User: What surface does this minibinder cover on transcription elongation factor GreA from Actinomycetota?

Target sequence: MVKHLLSEATYQRLVAEIAHLEHTQLPEVAQKIGRAREMGDLKENGDYHAAKDEYGFLNDRKNLIQGVIDESEVAPAPVAGVVGWLSSVTVLFDGDDPSDAETYLIGHIEERVNGVEVMSPSSPIGGALMGQKSGSTVKVTLENGATVIVEIISVQ

Starting binder sequence: SEEAEAAEEAELEEILRPLQIAYETGAPEEVLRAVLQELIDLADRIIDNPALTKKEKEKRVKRIIRRVFVLVDAPSETIINALLTIARNFRERQ

Backbone model:
Amino acid sequence: MVKHLLSEATYQRLVAEIAHLEHTQLPEVAQKIGRAREMGDLKENGDYHAAKDEYGFLNDRKNLIQGVIDESEVAPAPVAGVVGWLSSVTVLFDGDDPSDAETYLIGHIEERVNGVEVMSPSSPIGGALMGQKSGSTVKVTLENGATVIVEIISVQ
Amino acid sequence: SEEAEAAEEAELEEILRPLQIAYETGAPEEVLRAVLQELIDLADRIIDNPALTKKEKEKRVKRIIRRVFVLVDAPSETIINALLTIARNFRERQ
């Protein structure tokens, strides 16, 4: 039972998404299934099968985010200069042009929203960055044996 | 162009969402492979696009690979192999 550290905003967004799934989306798809059942032979009914697939997809999403919420805690405020949960980190991968530096929010993948790229502290690179200071260079060896060298340009 | 990059980003996002869901739900391997094939196909269209310079292709292909790589905590061998295919296709065709 591993705890997830979430921003308050992400926690509330996921709670709202669960409510929307439970009160609106899943009931609507259940009605589609019911209507398709009334149309006759279910084995040959494309609308029935499509609605069943949609229900499964939405239900899987609900169960996933419910699990994230159940295992979550609110993350502490990030500390400037040191990589931690919810830090905004600008990095330069070795071999890249300095103009191609990339900025990531360090956090759970559900922190991803429009315009914000996320790096999981559980990923090989994200994990290696945790606790590092601005200006550090980090060498990460991936499971396939490849080596990634990352310079930390700034941490906010 | 700015419009072409926006369209590509939208297409990438349309692939990454099902990939994220398939990975997070533990979808059957054939489902995961089908989604990853869409990603490979997108990368191939970039690699084979004669309107792009080699540098532009490299930047966009690297972005695809990195977006996937930071999306999942412990990419399976299936995911890793798809990313290696993309990288190999770029190297061999450039």
């Amino acid at each position: 039972m591993v705890k997830h550290l979430l921003s308050e905003a992400t926690y509330q967004r996921l709670v709202a998404e669960i409510a929307h799934l439970e009160h609106t989306q899943l009931p609507e798809v259940a009605q589609k299934i019911g209507r398709a059942r009334e149309m006759g032979d279910l084995k040959e009914n494309g609308d029935y099968h499509a609605a069943k697939d949609e229900y499964g997809f939405l239900n899987d999403r609900k169960n996933l985010i419910q699990g994230v919420i159940d295992e979550s805690e609110v993350a502490p405020a990030p500390v400037a200069g040191v990589v931690g949960w919810l830090s905004s980190v600008t990095v330069l991968f070795d071999g890249d042009d300095p103009s191609d530096a990339e900025t990531y929010l360090i956090g759970h993948i559900e922190e991803r929203v429009n315009g914000v790229e996320v790096m999981s502290p559980s990923s090989p690179i994200g994990g290696a960055l945790m606790g590092q200071k601005s200006g550090s260079t980090v060498k990460v060896t991936l499971e396939n044996g490849a080596t990634v060298i990352v310079e930390i340009i700034s941490v906010q | 162009s700015e419009e072409a990059e926006a369209a590509e980003e939208a297409e990438l996002e349309e692939i990454l969402r099902p990939l994220q869901i398939a990975y997070e739900t533990g979808a059957p391997e054939e489902v995961l492979r089908a989604v990853l094939q869409e990603l490979i196909d997108l990368a191939d269209r970039i690699i084979d696009n004669p309107a792009l310079t080699k540098k532009e292709k490299e930047k966009r292909v690297k972005r695809i690979i990195r977006r996937v790589f930071v999306l999942v905590d412990a990419p399976s061998e299936t995911i890793i192999n798809a990313l290696l295919t993309i990288a190999r296709n770029f190297r061999e065709r450039q």

Expert: The modelled site spans strands, loops and neighboring helical segments, mostly in the C-terminal half of GreA, and mixes nonpolar side chains with charged ones. All structures and binding outcomes here come from computation rather than experiment.

User: Each variant is compared with the best design so far, the parent sequence. What does Glu24Ile do in the binder's helix 1?

Expert: Predicted binding is weaker. An acid gives way to a branched hydrocarbon, but neither this variant nor the starting design can be placed reliably on the target, so contacts offer no explanation.

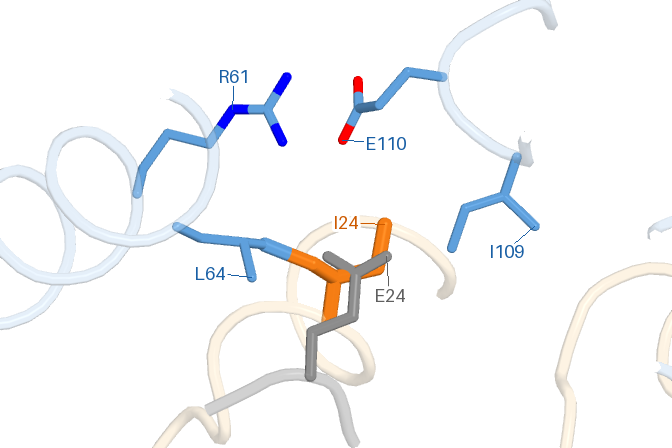
Glu24Ile near target Arg61, Leu64, Ile109 and Glu110, with the old side chain gray, the new one orange and target residues blue. Only one of the repeated predictions is pictured each time, with dashes for its possible hydrogen bonds; only those that persist from model to model count as bonds in the text.

User: What about Arg66Met, in helix 3?

Expert: It is disfavored by the calculation. Methionine keeps a long, flexible side chain while removing the positive charge. The binding arrangement remains uncertain, leaving the cause open.

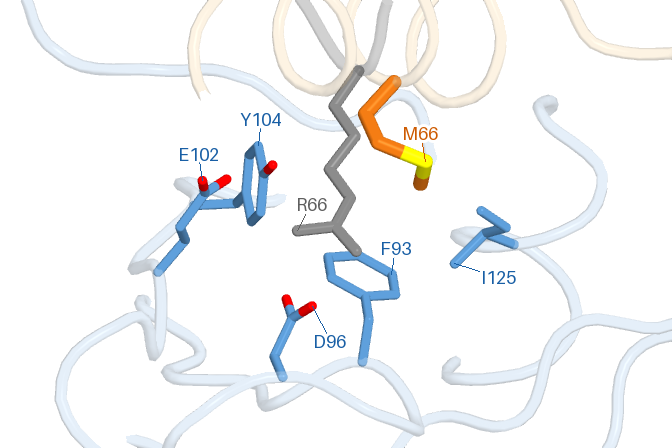
Arg66Met with target Phe93, Asp96, Glu102, Tyr104 and Ile125.

User: And Lys59Tyr, in the same helix?

Expert: Computed binding goes down. An aromatic ring replaces a charged chain, again without a dependable model of the complex to interpret. The starting design remains the parent sequence.

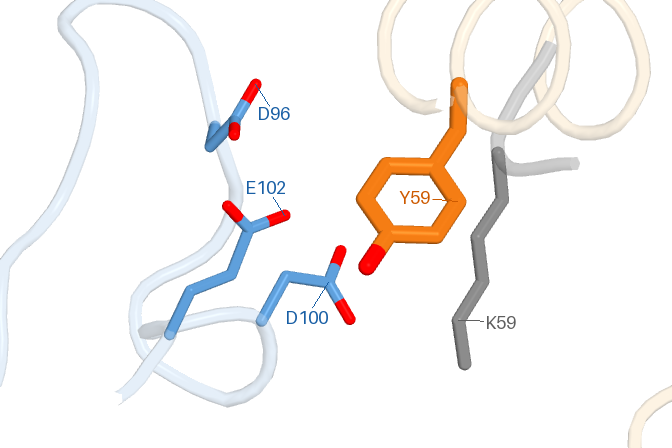
Lys59Tyr with target Asp96, Asp100 and Glu102.

User: How does Ala74Asp fare, in the loop after helix 3?

Expert: Predicted binding is much stronger, and this becomes the parent sequence. The binder now takes a well-defined position on GreA. Its new Asp74 lies near target Glu143, however, and like charges should repel, so that contact does not explain the gain. Aspartate often stabilizes turns and may help shape the loop, though this is only an inference.

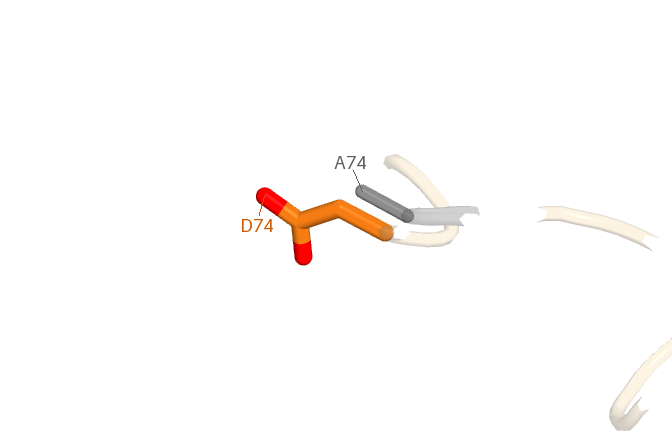
Ala74Asp, with no target residue near enough to draw.

User: What happens with Glu9Arg, in helix 1?

Expert: It is computed to be strongly unfavorable and is dropped. Binder Glu9 sits near target Glu117, so reversing its charge looks attractive, yet Arg9 finds no lasting partner. Elsewhere, binder Glu24 leaves target Leu64, and binder Phe69 loses its packing against target Pro124 and Ile125. These distant losses suggest that the binder sits differently as a whole.

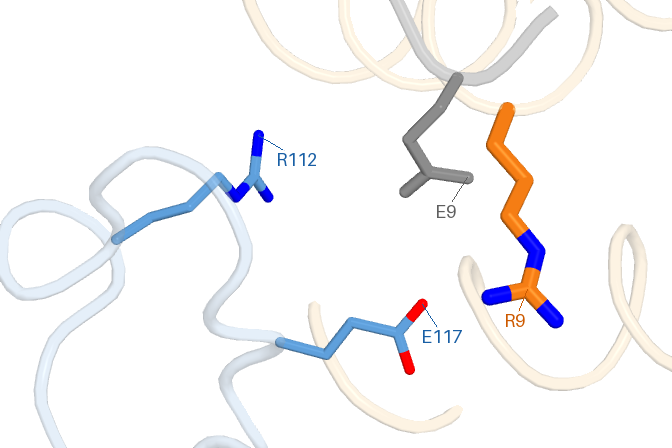
Glu9Arg with target Arg112 and Glu117.

User: And Val70Met, toward the end of helix 3?

Expert: It is predicted to destabilize the complex greatly, so valine stays. Binder Val70 nestles against target Tyr104, Met119 and Ile125, while its backbone hydrogen-bonds to target Ser120 and Ser123. With methionine, the binder's placement becomes uncertain. The longer side chain probably cannot fit while the backbone stays close enough for those bonds.

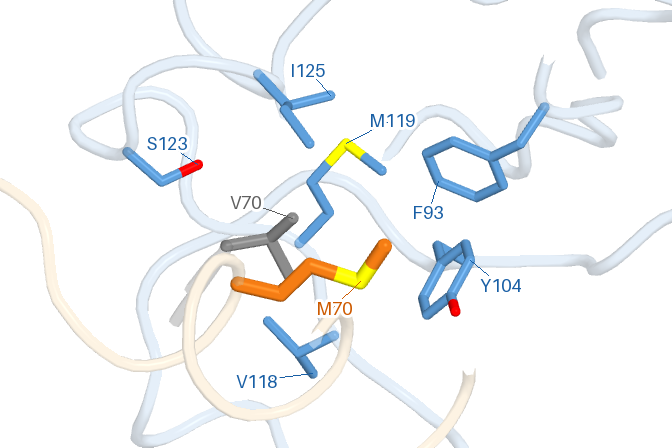
Val70Met among target residues including Tyr104, Met119, Ser123 and Ile125.

User: What does Glu9Arg+Gln20Val do, with both replacements in helix 1?

Expert: Computed binding goes up, and both enter the parent sequence. Binder Val20 keeps the glutamine's contact with target Ile109 but gives up its hydrogen bond to target Glu110, while binder Arg9 only grazes target Glu117. Salt bridges also rearrange: binder Glu14 takes over from Glu13 at target Arg112, binder Arg63 pairs with target Glu102, and binder Lys62 releases target Asp96.

Since Glu9Arg alone is strongly disfavored, Val20 appears to make the difference in this pairing, perhaps because a compact nonpolar group suits the target's isoleucine. Its effect without Arg9 is unknown.

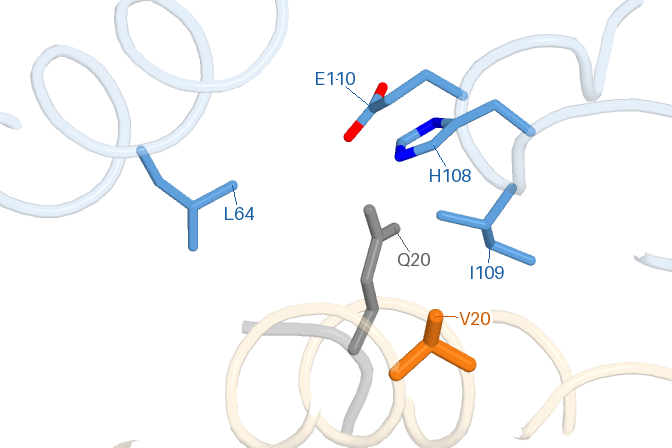
Gln20Val with target Leu64, His108, Ile109 and Glu110.

User: How about Asp73Met, in the loop after helix 3?

Expert: Predicted binding is far weaker, and aspartate is retained. Either side chain rests against target Ser122, but in the variant binder Phe69 loses its packing on target Pro124 and its backbone hydrogen bonds to target Ser123 and Ile125. New salt bridges elsewhere do not compensate. The short, polar aspartate seems to help hold the neighboring backbone against GreA.

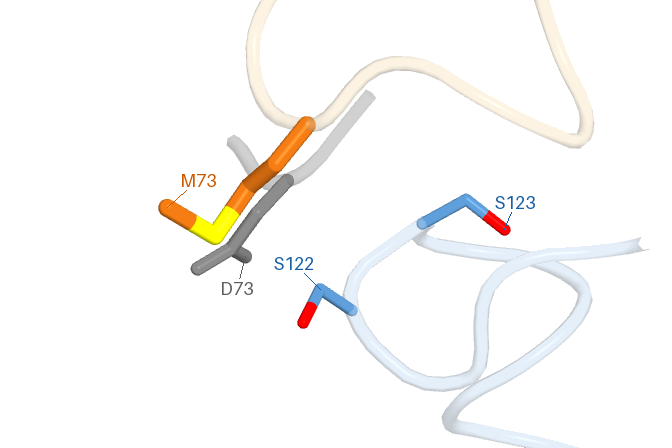
Asp73Met with target Ser122 and Ser123.

User: What comes of Ile21Pro+Arg67Trp, in helices 1 and 3?

Expert: The pair is heavily disfavored by the calculation, and neither is kept. Binder Pro21 touches target Leu64, as isoleucine does. Binder Arg67 lies against target Tyr104 and hydrogen-bonds to the backbone of target Val118, whereas tryptophan leans on target Glu117. Binder Arg17 also loses its salt bridge to target Glu110. Proline lacks the amide hydrogen that a helix needs, and tryptophan is bulky, so either could be responsible.

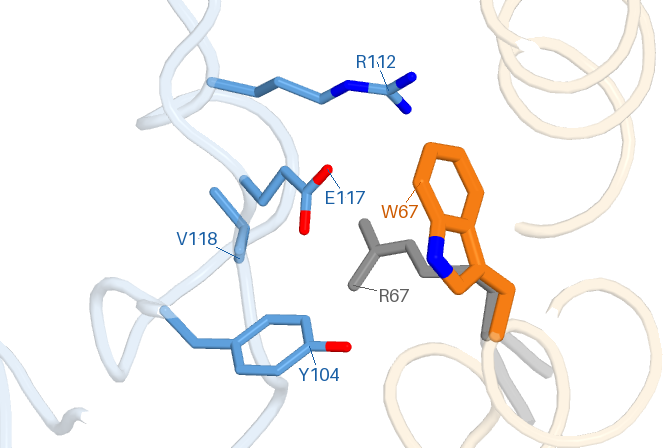
Arg67Trp with target Tyr104, Arg112, Glu117 and Val118.

User: And Tyr23Val, in helix 1?

Expert: It is computed to be favorable and joins the parent sequence. Neither side chain makes a persistent contact with GreA. A salt bridge returns between binder Glu13 and target Arg112, but nothing at the replaced position accounts for the gain, which is presumably indirect.

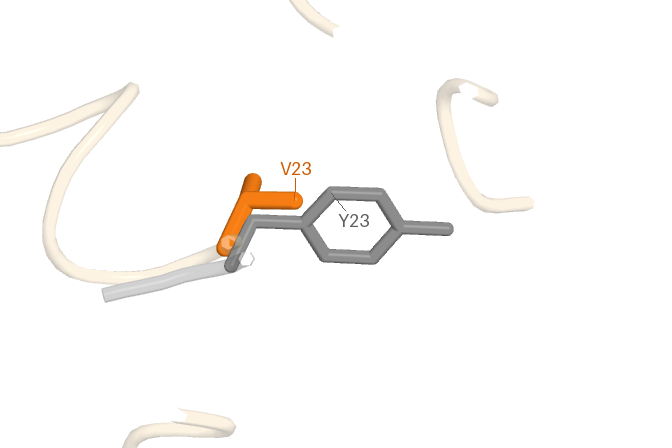
Tyr23Val, with no target residue within drawing range.

User: What does Arg66Tyr do in helix 3?

Expert: Predicted binding is about the same, so arginine stays. Both residues lie against target Phe93. Tyrosine trades the salt bridge with target Asp96 for a hydrogen bond to target Asp94 and contact with target Val148, apparently an even exchange.

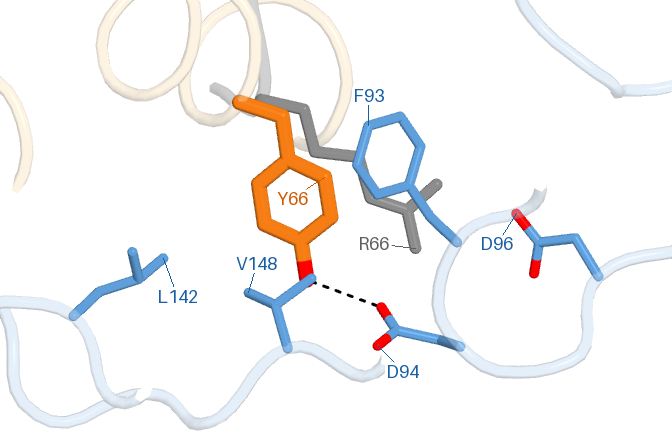
Arg66Tyr with target Phe93, Asp94, Asp96, Leu142 and Val148.

User: And Arg17Tyr, in helix 1?

Expert: It is predicted to stabilize the complex and is carried forward. Binder Arg17 forms a salt bridge with target Glu110, but also brings its charge close to target Arg61 and Arg112. Tyrosine hydrogen-bonds to target Arg61 and Glu110 and lies against target Ile109, Glu110 and Arg112. A neutral ring with a hydroxyl plausibly suits this patch of mixed charge, adding packing without repulsion. Meanwhile, binder Arg9 gains a salt bridge to target Glu102, and binder Glu13 loses its bridge to target Arg112.

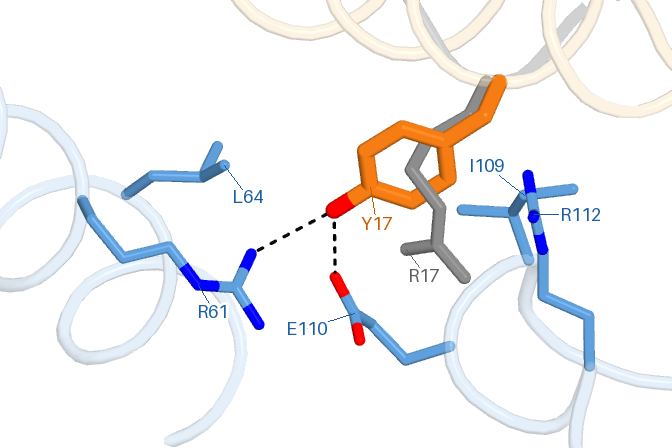
Arg17Tyr with target Arg61, Leu64, Ile109, Glu110 and Arg112.

User: How does Arg67Leu fare in helix 3?

Expert: Computed binding is essentially unchanged, and the parent sequence stands. Leucine preserves the packing against target Tyr104 but cannot hydrogen-bond to the backbone of target Val118. That bond may be dispensable, although shifting salt bridges elsewhere complicate the comparison.

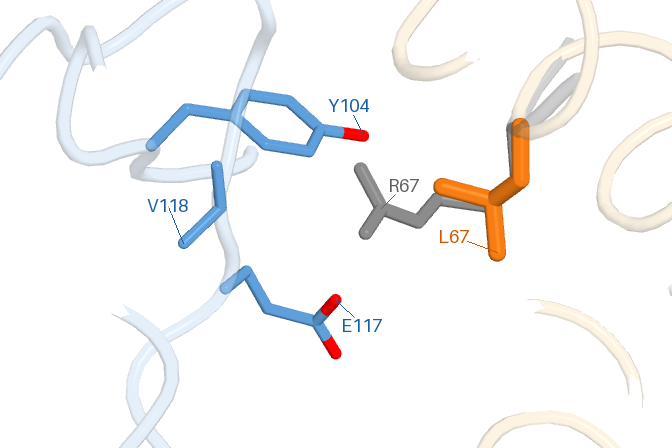
Arg67Leu with target Tyr104, Glu117 and Val118.

User: What about Tyr17Asn?

Expert: Predicted binding is weaker, so tyrosine remains. Asparagine hydrogen-bonds to target Arg112, but loses the ring's packing and the bonds to target Arg61 and Glu110. Binder Arg9 and Glu14 lose salt bridges too. Being neutral and polar seems insufficient here without the size to span the patch.

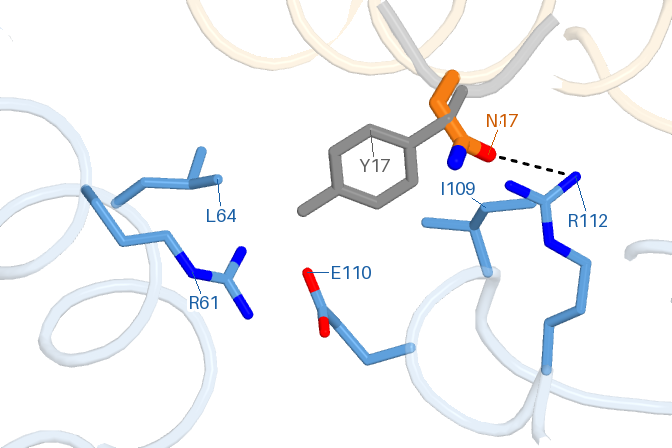
Tyr17Asn with target Arg61, Leu64, Ile109, Glu110 and Arg112.

User: And Thr85Ile, in helix 4?

Expert: It is computed to be neutral and is not adopted. Neither residue engages GreA consistently, so the added nonpolar surface has no evident partner. A backbone hydrogen bond from binder Glu13 to target Arg112 disappears at little apparent cost.

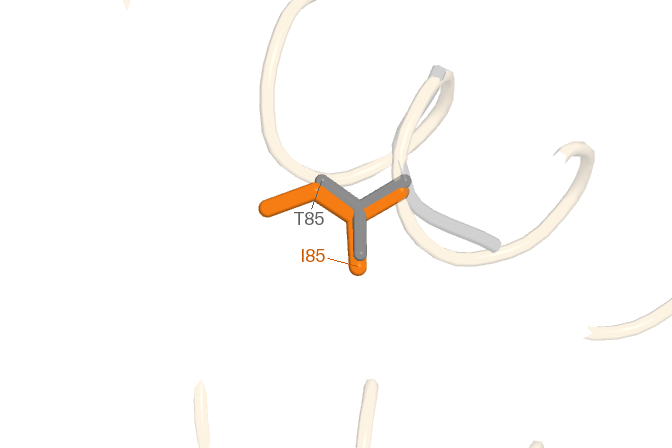
Thr85Ile, with no target residue close enough to show.

User: What happens with Tyr17Phe+Phe69Ser, in helices 1 and 3?

Expert: Computed binding goes down sharply, and the pair is set aside. Binder Phe17 keeps the ring's packing but lacks the hydroxyl for bonding to target Arg61 and Glu110. Binder Phe69 lies against target Pro124, Ile125, Leu142 and Asn144, with backbone hydrogen bonds to target Ser123 and Ile125; serine merely brushes target Ser123 and Pro124. Losing that broad contact is a plausible cause, but this variant cannot separate the two replacements.

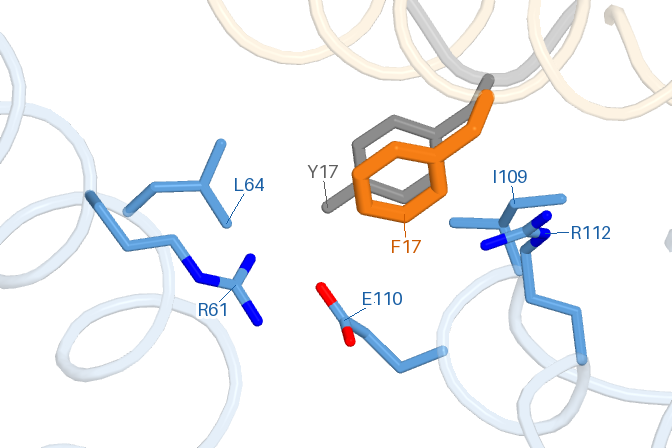
Tyr17Phe with target Arg61, Leu64, Ile109, Glu110 and Arg112.

User: How about Glu13Arg, in helix 1?

Expert: The calculation shows no clear preference, so glutamate stays. Arginine turns a like-charge encounter with target Glu117 into a salt bridge, and binder Arg67 pairs with that acid as well. However, binder Arg9 loses its bridges to target Glu102 and Glu117, and binder Glu14 parts from target Arg112. The arginines may be competing for the same acidic partner.

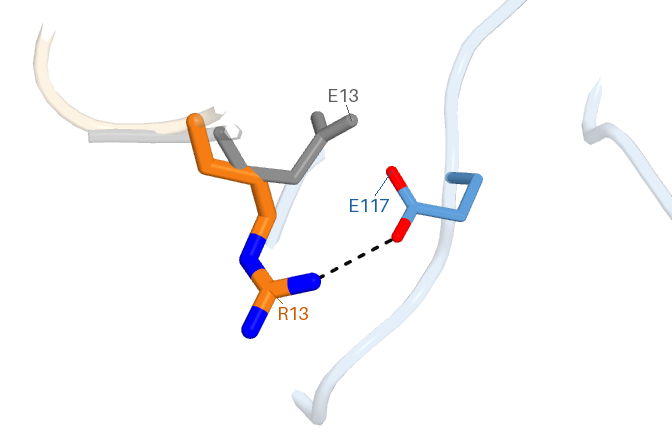
Glu13Arg beside target Glu117.

User: And Ile21Tyr, farther along that helix?

Expert: Predicted binding holds about level, leaving the parent sequence in place. Tyrosine keeps the contact with target Leu64, reaches target Val68, Ile109 and Glu110, and hydrogen-bonds to that glutamate. Yet binder Glu24 loses its hydrogen bond to target His108, and binder Glu13 loses contacts with target Arg112 and Glu117. Accommodating the ring may cost as much as it adds.

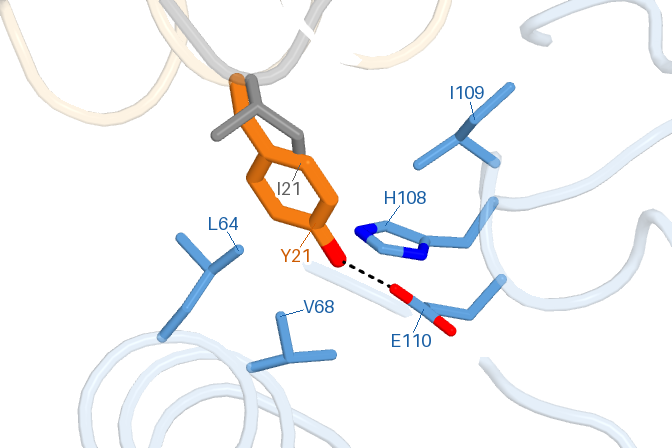
Ile21Tyr with target Leu64, Val68, His108, Ile109 and Glu110.

User: Which design comes out best overall?

Expert: The one carrying Glu9Arg+Arg17Tyr+Gln20Val+Tyr23Val+Ala74Asp. Its predicted binding is much stronger than that of the starting design, and its interface is modelled with confidence.

Final binder sequence: SEEAEAAERAELEEILYPLVIAVETGAPEEVLRAVLQELIDLADRIIDNPALTKKEKEKRVKRIIRRVFVLVDDPSETIINALLTIARNFRERQ

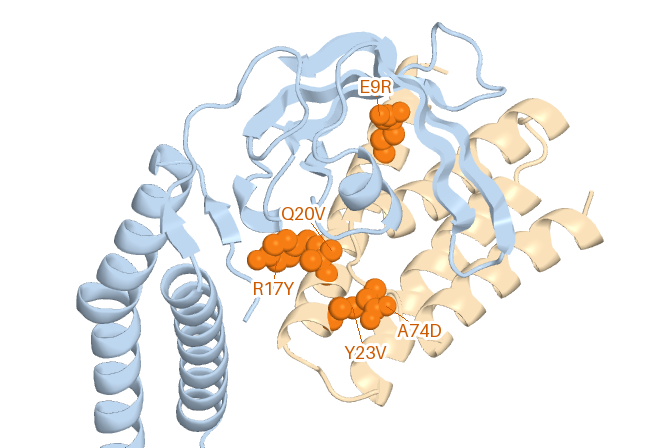
The whole final complex, with the target pale blue, the binder pale orange and side chains that differ from the start as orange spheres.

User: What does this target want from a binder?

Expert: The predictions favor a close fit at the end of binder helix 3. Compact Val70 sits against target Tyr104, Met119 and Ile125, while aromatic binder Phe69 covers target Pro124 and Leu142, and both make backbone hydrogen bonds. In the following binder loop, aspartate is favored at positions 73 and 74, possibly for the shape it supports.

Along binder helix 1, they favor a neutral, hydrogen-bonding ring at position 17, facing target Arg61, Glu110 and Arg112. Small, nonpolar Val20 beside target Ile109 is favored in combination with binder Arg9, and valine is preferred at binder position 23 despite making no direct contact.

Around these positions, binder Arg9, Lys59, Arg63 and Arg66 meet the target's acidic Asp96, Asp100, Glu102 and Glu117. There is some latitude, since the binder tolerates tyrosine at 21 or 66 and leucine at 67.

The predictions argue against methionine at binder position 70 or 73 and a short side chain at 17. Ile21Pro+Arg67Trp and Tyr17Phe+Phe69Ser are disfavored as pairs. A charge reversal or an added contact is best judged across the whole interface, because a local gain often comes with a loss elsewhere.